# An antibody Fv against a glycogen-binding domain

The starting design was an antibody Fv that laid both chains across the strands and loops of its target, an AMP-activated protein kinase glycogen-binding domain-containing protein from Verrucomicrobiota. Every structure and outcome here was predicted, and none was measured.

Target: MKWNRLRRKNMKTKGEKVYTSFELKAPSAEEVMVCGDFTEWESKARRLRRLKSGLWKATLKLPRGDHQYRFKVDGMWLNDPSCSGQIDNGLGGLNSIVTVE

Starting design: VH: QVQLQQSGPDVVRPGVSVKISCKGSGYTFTSYTMHWVKQSHAKSLEWIGVIWPLIEDPKYNQKFKGKAAITVDKSSSTAYLELARLTSEDSAIYYCASVSQDTASDYWGQGTSVTVSS VL: DIVLTQSPATLSVTPGDSVSLSCRASQTIRSFLHWYQQKSHESPRLLIKYASTLESGIPSRFSGSGSGTDFTLSINSVETEDFGMYFCQQVYSYPYTFGAGTKLELK

Predicted structure:
């Protein structure tokens, strides 16, 4: 298993977390979840809140470093359209990357 | 197998709009992203933008905001690029490209030539 | 915008030669770089994903390397079908950008 890929070799102290915002414009969606390494994927997936504009948001405190994630929109997986970077998840798919600094 | 079929070439006068279509087949249209790329000459490829068909929210290269509009029709698995207020600078070949979220493989349409003539 | 600088602009070779094409980014793009081939009157064809991953169906004589700002496409033993334009593209941040290309041509 390549679990060390998600962990920085020169890691900072694990106790520091930074507020990180996840947004998706999906006005027709009924449910938007964010699933990532920080939610144990689907196990602790975080539900986004829909604003009147059709924008979905959540804010999570994440440790510094790279995190992989996808959105789940009405049960369908999507990479983040606002995030240009993607990485091979080693399982035949791609995940979006957010870098928490 | 994935195929992207683009609409035929357009020769138009300055100031009008043109709408290019790109019909996808052989894959689940809403599970891929759809990109548009302009090629003005052999060494000039420019990314216009991307749309995620499932959520129908395009993102644009700022250079093309106000010039380009990217839309989709999910029921016909077709993406569209509309170019407004054409000038000679808009003469180019326009490509659609579909990118798999699962494999990162991409597939390109055959290109649509737009010629703006005075 | 991230600028990609490709060199050389033109590379003249004989079939059987091995060659390397350079792409340099104006800032780090990690490994978020693709390589494309485009032959005359054709659409671009994806060769290499994310700096080093060979696209399915592409011959193994093509390979990619590099990270950060400096990237290389290598062609081991050029074949006549390889002549054409080669572009790098960064997919690190919007807007995605392409280099101006390297023309690979028969000497």
């Amino acid at each position: 298993m390549k679990w060390n890929r998600l962990r920085r070799k020169n890691m900072k102290t694990k106790g520091e977390k930074v507020y990180t915002s996840f947004e998706l414009k999906a006005p027709s969606a009924e449910e938007v979840m964010v699933c990532g390494d920080f939610t144990e994927w689907e196990s602790k997936a975080r539900r986004l809140r829909r604003l009147k504009s059709g924008l979905w948001k959540a804010t999570l405190k994440l440790p510094r470093g790279d995190h992989q994630y996808r959105f789940k929109v009405d049960g369908m997986w999507l990479n983040d359209p606002s995030c240009s970077g993607q990485i091979d998840n080693g399982l035949g798919g791609l995940n979006s990357i957010v870098t928490v600094e | 197998q994935v195929q992207l079929q683009q609409s035929g070439p357009d020769v138009v006068r300055p100031g009008v709009s043109v709408k290019i279509s790109c019909k996808g087949s052989g894959y689940t249209f809403t599970s891929y992203t759809m990109h548009w790329v302009k090629q003005s000459h052999a060494k000039s490829l420019e990314w216009i933008g991307v749309i995620w068909p499932l959520i129908e929210d395009p993102k644009y290269n700022q250079k093309f905001k106000g010039k380009a509009a990217i839309t989709v029709d999910k029921s016909s698995s077709t993406a569209y690029l509309e170019l407004a207020r054409l000038t000679s600078e808009d003469s180019a070949i326009y490509y659609c490209a579909s990118v798999s979220q699962d494999t990162a493989s991409d597939y390109w349409g055959q290109g649509t030539s737009v010629t703006v003539s005075s | 915008d991230i600028v990609l600088t490709q060199s050389p602009a033109t590379l003249s070779v004989t079939p059987g030669d091995s060659v390397s094409l350079s792409c340099r980014a104006s800032q780090t793009i990690r490994s978020f770089l693709h390589w494309y081939q485009q032959k005359s009157h054709e659409s671009p064809r994806l060769l290499i994903k994310y700096a080093s991953t060979l696209e399915s169906g592409i011959p193994s004589r093509f390979s990619g390397s590099g990270s950060g700002t400096d990237f290389t496409l290598s062609i081991n033993s050029v074949e006549t079908e390889d002549f054409g334009m080669y572009f790098c593209q960064q997919v690190y941040s919007y807007p995605y950008t392409f280099g101006a290309g390297t023309k690979l041509e028969l000497k």

H: and L: mark the binder's heavy and light chains, each numbered sequentially; unprefixed residues belong to the target. CDR-H2 covered Ala26, Met76, Leu78 and Pro81, while CDR-H3 reached Arg70, Gly93 and Leu94. The light chain followed the loop from Pro81 to Gln86, and L:Arg30 formed a salt bridge with Asp66.

## Around Leu78, Pro81 and Ser84

The first candidate combined H:Trp52→Phe and L:Val91→Thr. The tryptophan had rested against Leu78 and Pro81, and the valine had grazed Ser84 and Gly85. With both applied, predicted binding was enhanced, making this the running best. Both new residues kept the same neighbours, while H:Gln101 lost touch with Leu78 and L:Tyr96 lost its hydrogen bond to Ser84. The contacts did not explain the gain.

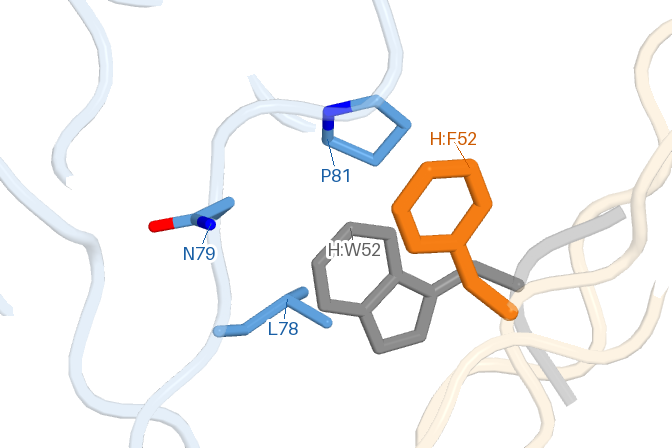
H:Trp52→Phe beside Leu78 and Pro81, with the old side chain gray, the new one orange and the target's residues blue. Throughout, dashed lines are the polar contacts of just the one model drawn; only those that persist from model to model count as bonds in the text.

Next came H:Phe52→Lys, H:Asp102→Glu and L:Phe32→Met. The phenylalanines had covered Leu78 and Pro81, and Gly85 through Ile87, respectively; the aspartate had paired with Arg70. Following these substitutions, the binder was expected to bind far less tightly. It could not be placed reliably. A charge on a nonpolar patch was one plausible cause.

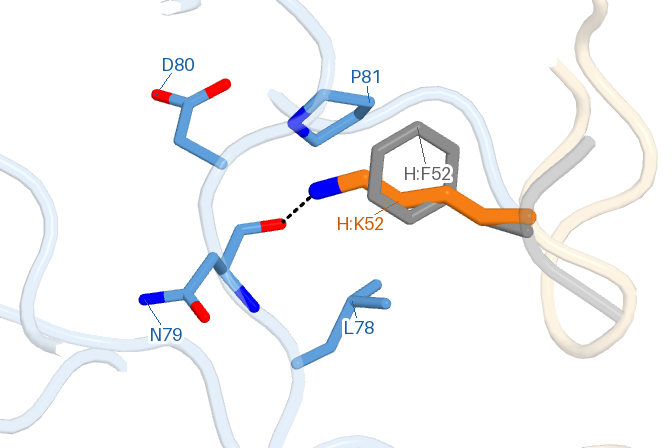
H:Phe52→Lys near Leu78, Asn79 and Pro81.

L:Tyr50→Arg, L:Ser93→Gly and L:Tyr94→Thr replaced a Leu94 contact, a faint Ser84 contact, and a tyrosine that lay against Ser84 while hydrogen-bonding to the Pro81 backbone. This variant looked like a much worse binder in the prediction. No dependable arrangement emerged, perhaps because threonine could not match the tyrosine's reach.

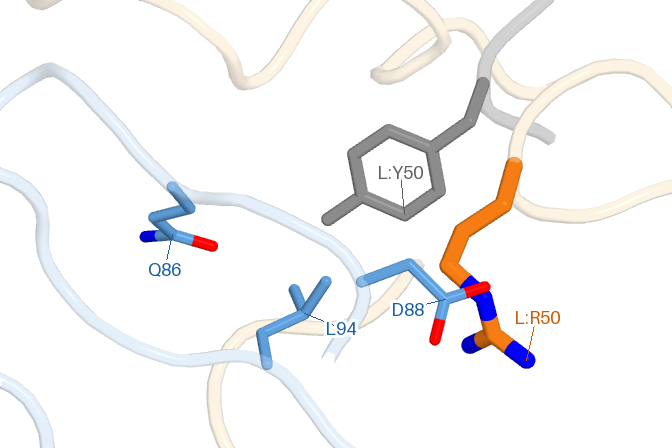
L:Tyr50→Arg near Gln86, Asp88 and Leu94.

H:Asp102→Asn and L:Tyr94→Lys altered the partners of Arg70 and Pro81 together. Modelled binding was sharply reduced. The binder's position was again uncertain; losing a salt bridge and an aromatic contact at once may have been too much.

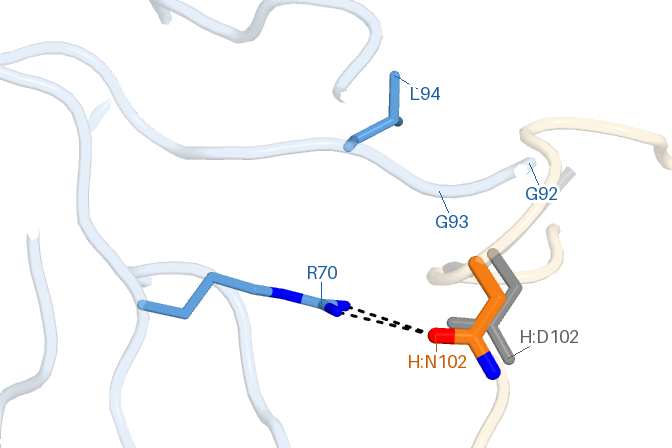
H:Asp102→Asn near Arg70, Gly93 and Leu94.

## The Ala26–Met76 surface and Leu94

H:Thr30→Leu, H:Asp57→Glu and L:Tyr50→Leu changed residues that had brushed Met76, brushed Pro81 and leaned on Leu94, respectively. This candidate was predicted to bind more tightly and became the running best. H:Leu30 settled against Met76 and H:Glu57 reached Lys25, though L:Leu50 only skimmed Leu94. H:Leu54 also gained Val73, and H:Gln101 regained Leu78. Broader heavy-chain coverage probably helped, but no substitution was tested alone.

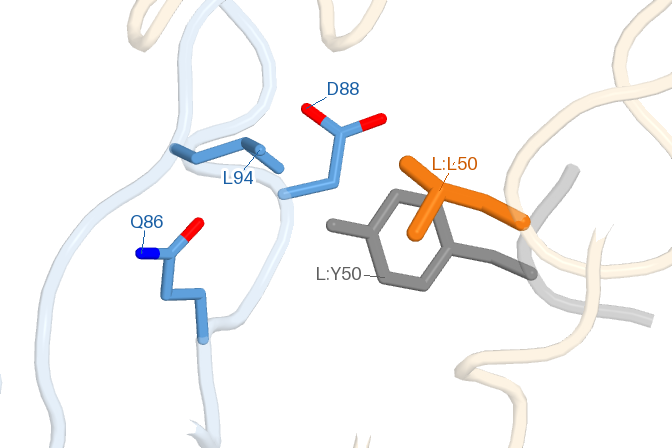
L:Tyr50→Leu near Gln86, Asp88 and Leu94.

H:Ile55→Val and H:Ala104→Gly trimmed an isoleucine nestled among Leu24, Ala26, Val73 and Leu78, and an alanine just touching Leu94. The variant looked neither better nor worse in the prediction, so the running best stayed. Valine kept Ala26 and Leu78, apparently enough, and glycine remained marginal.

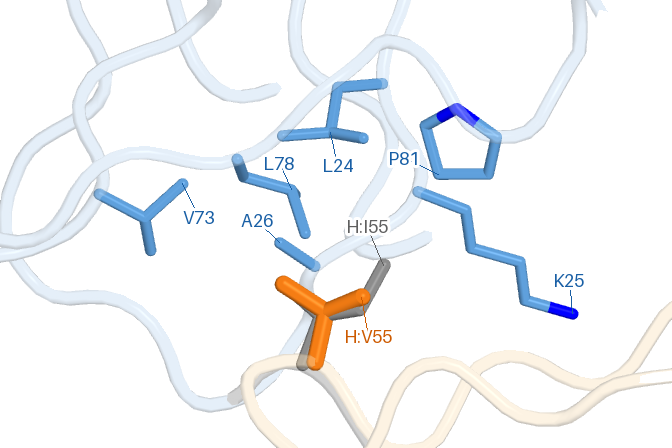
H:Ile55→Val among Leu24, Ala26, Val73 and Leu78.

H:Ile55→Val was then paired with L:Ser93→Asn, where serine's backbone had hydrogen-bonded to Ser84. Predicted binding was maintained, and neither change was kept. Valine held Ala26, Val73 and Leu78. Asparagine preserved the hydrogen bond, as might be expected of one made by the main chain.

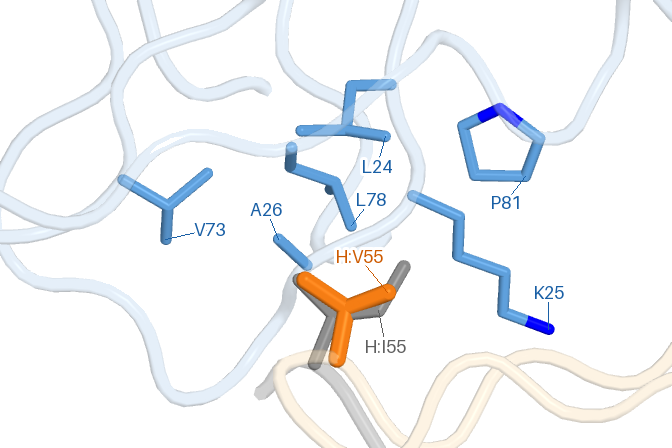
H:Ile55→Val near Ala26, Val73 and Leu78.

H:Ser31→Thr and H:Phe52→Gly changed a slight Met76 contact and the ring over Leu78 and Pro81. The binder was expected to bind far less tightly. It found no convincing position. Together with the lysine candidate, this suggested that the patch needed a bulky, nonpolar cover.

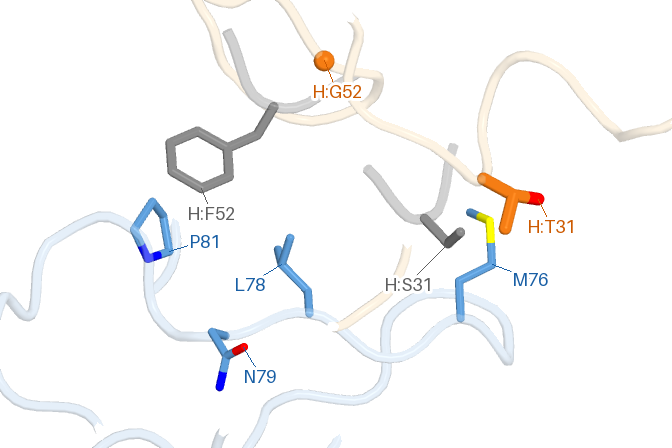
H:Phe52→Gly and H:Ser31→Thr near Met76, Leu78 and Pro81.

## Arg70 and the surrounding surface

H:Asp102→Asn returned with L:Tyr94→Phe. The aspartate had held Arg70 and, through its backbone, Gly93 and Leu94; the tyrosine had bonded to Pro81. This variant looked like a worse binder in the prediction. Asparagine offered Arg70 only a neutral hydrogen bond, while phenylalanine kept Ser84 but had no hydroxyl for Pro81. A new backbone bond from H:Thr103 to Gly92 apparently did not compensate.

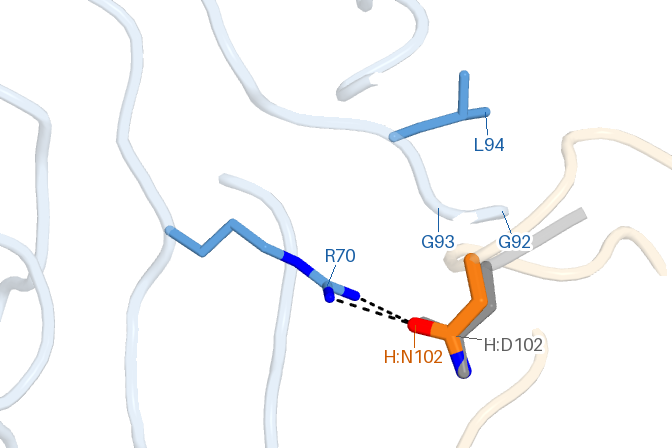
H:Asp102→Asn beside Arg70, Gly92 and Gly93.

H:Asp102→Leu and L:Tyr96→Ser replaced Arg70's partner and a ring lying against Ser84. Computed binding was reduced. Leucine merely brushed Arg70 and the Gly92–Leu94 loop, and serine made no lasting contact. These losses likely outweighed a new backbone hydrogen bond from L:Thr91 to Ser84.

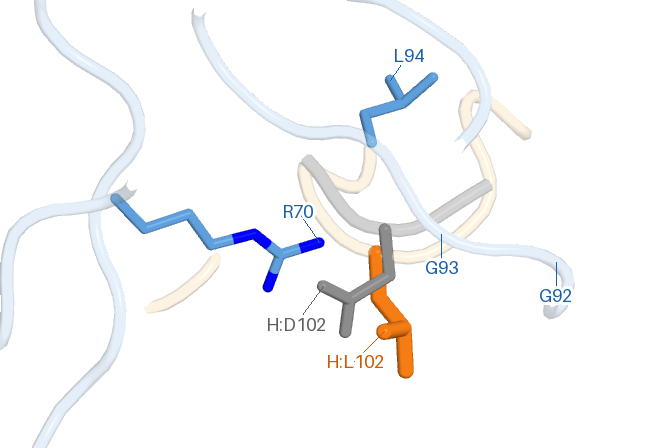
H:Asp102→Leu near Arg70, Gly93 and Leu94.

H:Ile55→Val, in the hollow by Ala26, was next combined with L:Phe32→Asn, whose ring had covered Gly85 and Gln86. This candidate was predicted to bind more tightly and became the running best. Valine gave up only Leu24, asparagine hydrogen-bonded to the Gln86 backbone, and L:Leu50 closed onto Leu94. Since valine had appeared in roughly neutral pairings before, the asparagine was the likelier contributor, though it was never isolated.

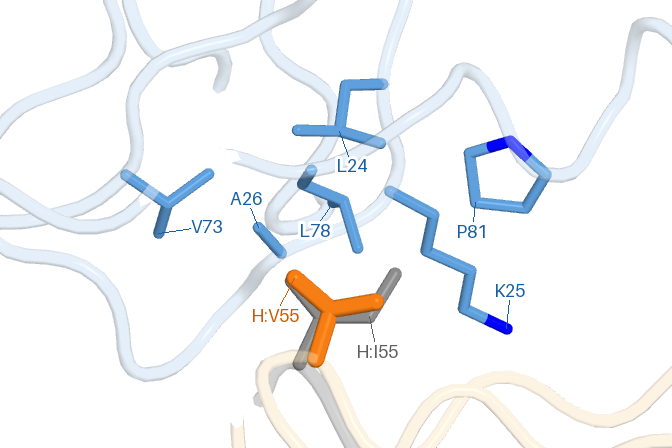
H:Ile55→Val beside Ala26, Val73 and Leu78.

H:Val55→Thr and H:Asp102→Glu were near matches for the valine against Ala26, Val73 and Leu78 and the aspartate holding Arg70 and Gly93. In the prediction, the variant looked like a worse binder. Threonine retained only Ala26, and glutamate kept the salt bridge but lost the Gly93 backbone bond. Added polarity at the first site and added length at the second could each have cost something.

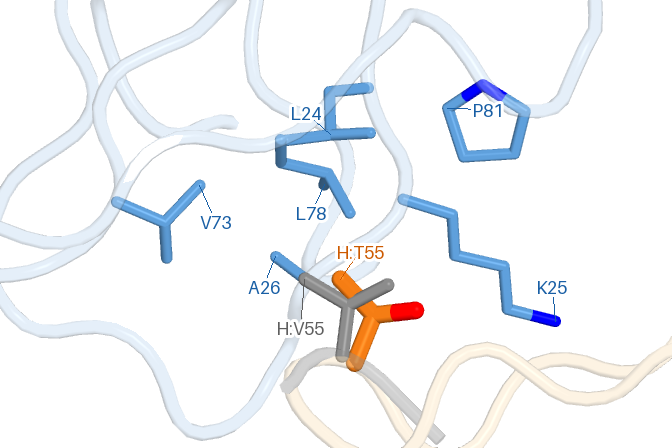
H:Val55→Thr near Ala26, Val73 and Leu78.

## The Ser84 loop and the Met76 edge

L:Tyr92→Glu and L:Tyr94→Pro replaced tyrosines that had hydrogen-bonded to Gly85, and to Pro81 and Ser84, respectively. Predicted binding was greatly reduced. Those bonds vanished, as did the salt bridge from L:Arg30 to Asp66. Proline has neither a hydroxyl nor a backbone NH, which probably contributed.

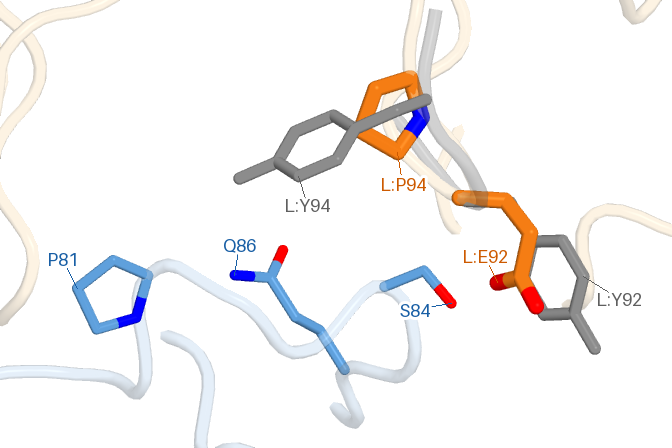
L:Tyr94→Pro and L:Tyr92→Glu near Pro81, Ser84 and Gln86.

L:Tyr92→Trp and L:Tyr96→Gln changed the Gly85 partner and a ring by then only grazing Ser84. The binder was expected to bind more tightly, and it became the running best. Tryptophan kept the backbone bond and spread over Gly85 and Ile97, while glutamine hydrogen-bonded to Ser84. L:Thr91 also bonded to Ser84, and L:Tyr94 reached Cys83. The pair seemed to fit the loop more closely.

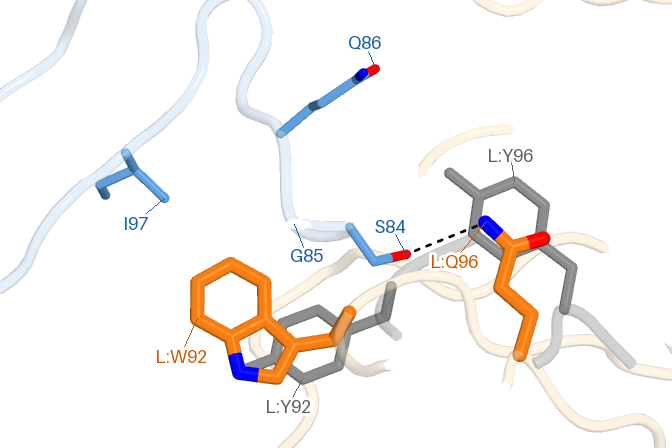
L:Tyr92→Trp and L:Tyr96→Gln beside Ser84, Gly85 and Ile97.

H:Leu54→Gly and L:Ser93→Ala altered a leucine resting on Met76 and Leu78 and a serine skimming Ser84. This variant looked like a worse binder in the prediction. Alanine behaved much like serine, but glycine made no steady contact, pointing to lost hydrophobic cover as the likely cause.

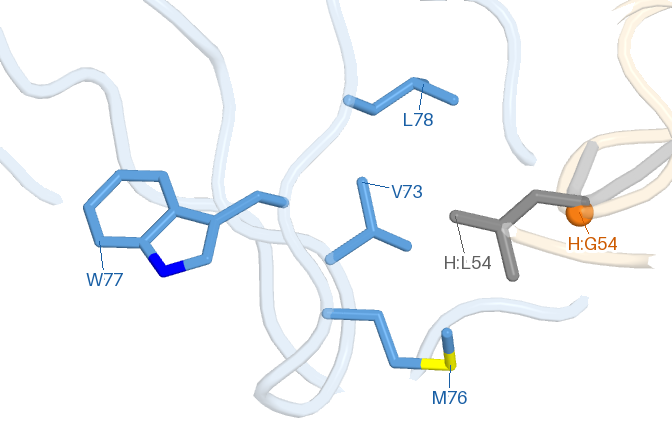
H:Leu54→Gly near Val73, Met76 and Leu78.

H:Ala104→Gly, L:Asn32→Phe and L:Gln96→Arg changed the partners of Leu94, Gln86 and Ser84. Modelled binding was sharply reduced. Glycine hardly reached Leu94, though arginine still bonded to Ser84. Phenylalanine covered Gly85, Gln86 and Ile97 without asparagine's hydrogen bond, and L:Trp92 lost its hold on Gly85 and Ile97. The two rings may have competed for one surface.

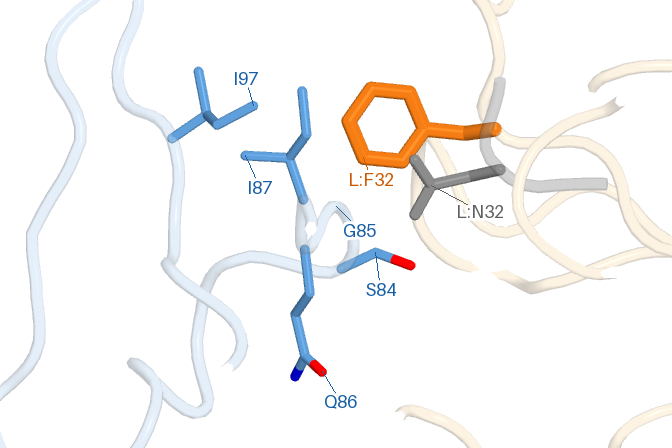
L:Asn32→Phe near Gly85, Gln86 and Ile97.

## The whole interface

The best design overall was the L:Tyr92→Trp and L:Tyr96→Gln candidate, which also carried H:Leu30, H:Phe52, H:Val55, H:Glu57, L:Asn32, L:Leu50 and L:Thr91. It was predicted to bind far better than the start, with a confidently modelled interface.

Final design: VH: QVQLQQSGPDVVRPGVSVKISCKGSGYTFLSYTMHWVKQSHAKSLEWIGVIFPLVEEPKYNQKFKGKAAITVDKSSSTAYLELARLTSEDSAIYYCASVSQDTASDYWGQGTSVTVSS VL: DIVLTQSPATLSVTPGDSVSLSCRASQTIRSNLHWYQQKSHESPRLLIKLASTLESGIPSRFSGSGSGTDFTLSINSVETEDFGMYFCQQTWSYPQTFGAGTKLELK

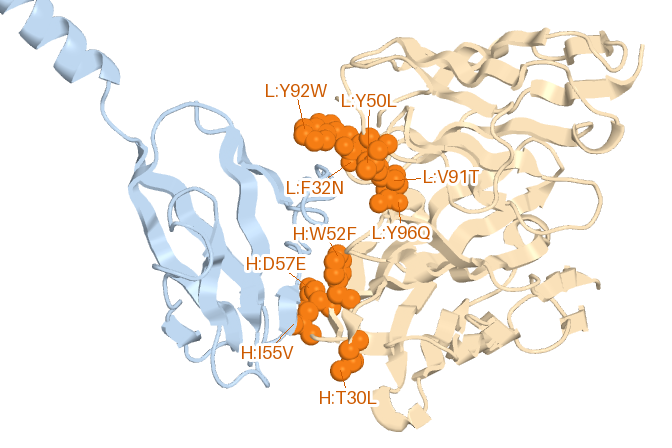
The final complex, with the target pale blue, the binder pale orange and the side chains that differ from the start as orange spheres.

Substitutions always came in groups, so each preference was an inference. Over Ala26, Val73, Met76, Leu78 and Pro81, the predictions favored nonpolar cover: an aromatic at H:52, leucines at H:30 and H:54, and valine or isoleucine at H:55. At Arg70 they favored H:Asp102, which combined a salt bridge with a backbone bond to Gly93.

Along the Pro81–Gln86 loop, they favored hydrogen bonds from L:Tyr94, L:Gln96 and L:Asn32, with L:Trp92 extending onto Ile97 and L:Arg30 pairing with Asp66. They argued against glycine or lysine at H:52, glycine at H:54, threonine at H:55, any tested replacement of H:Asp102 or L:Tyr94, and a second ring at L:32 beside L:Trp92.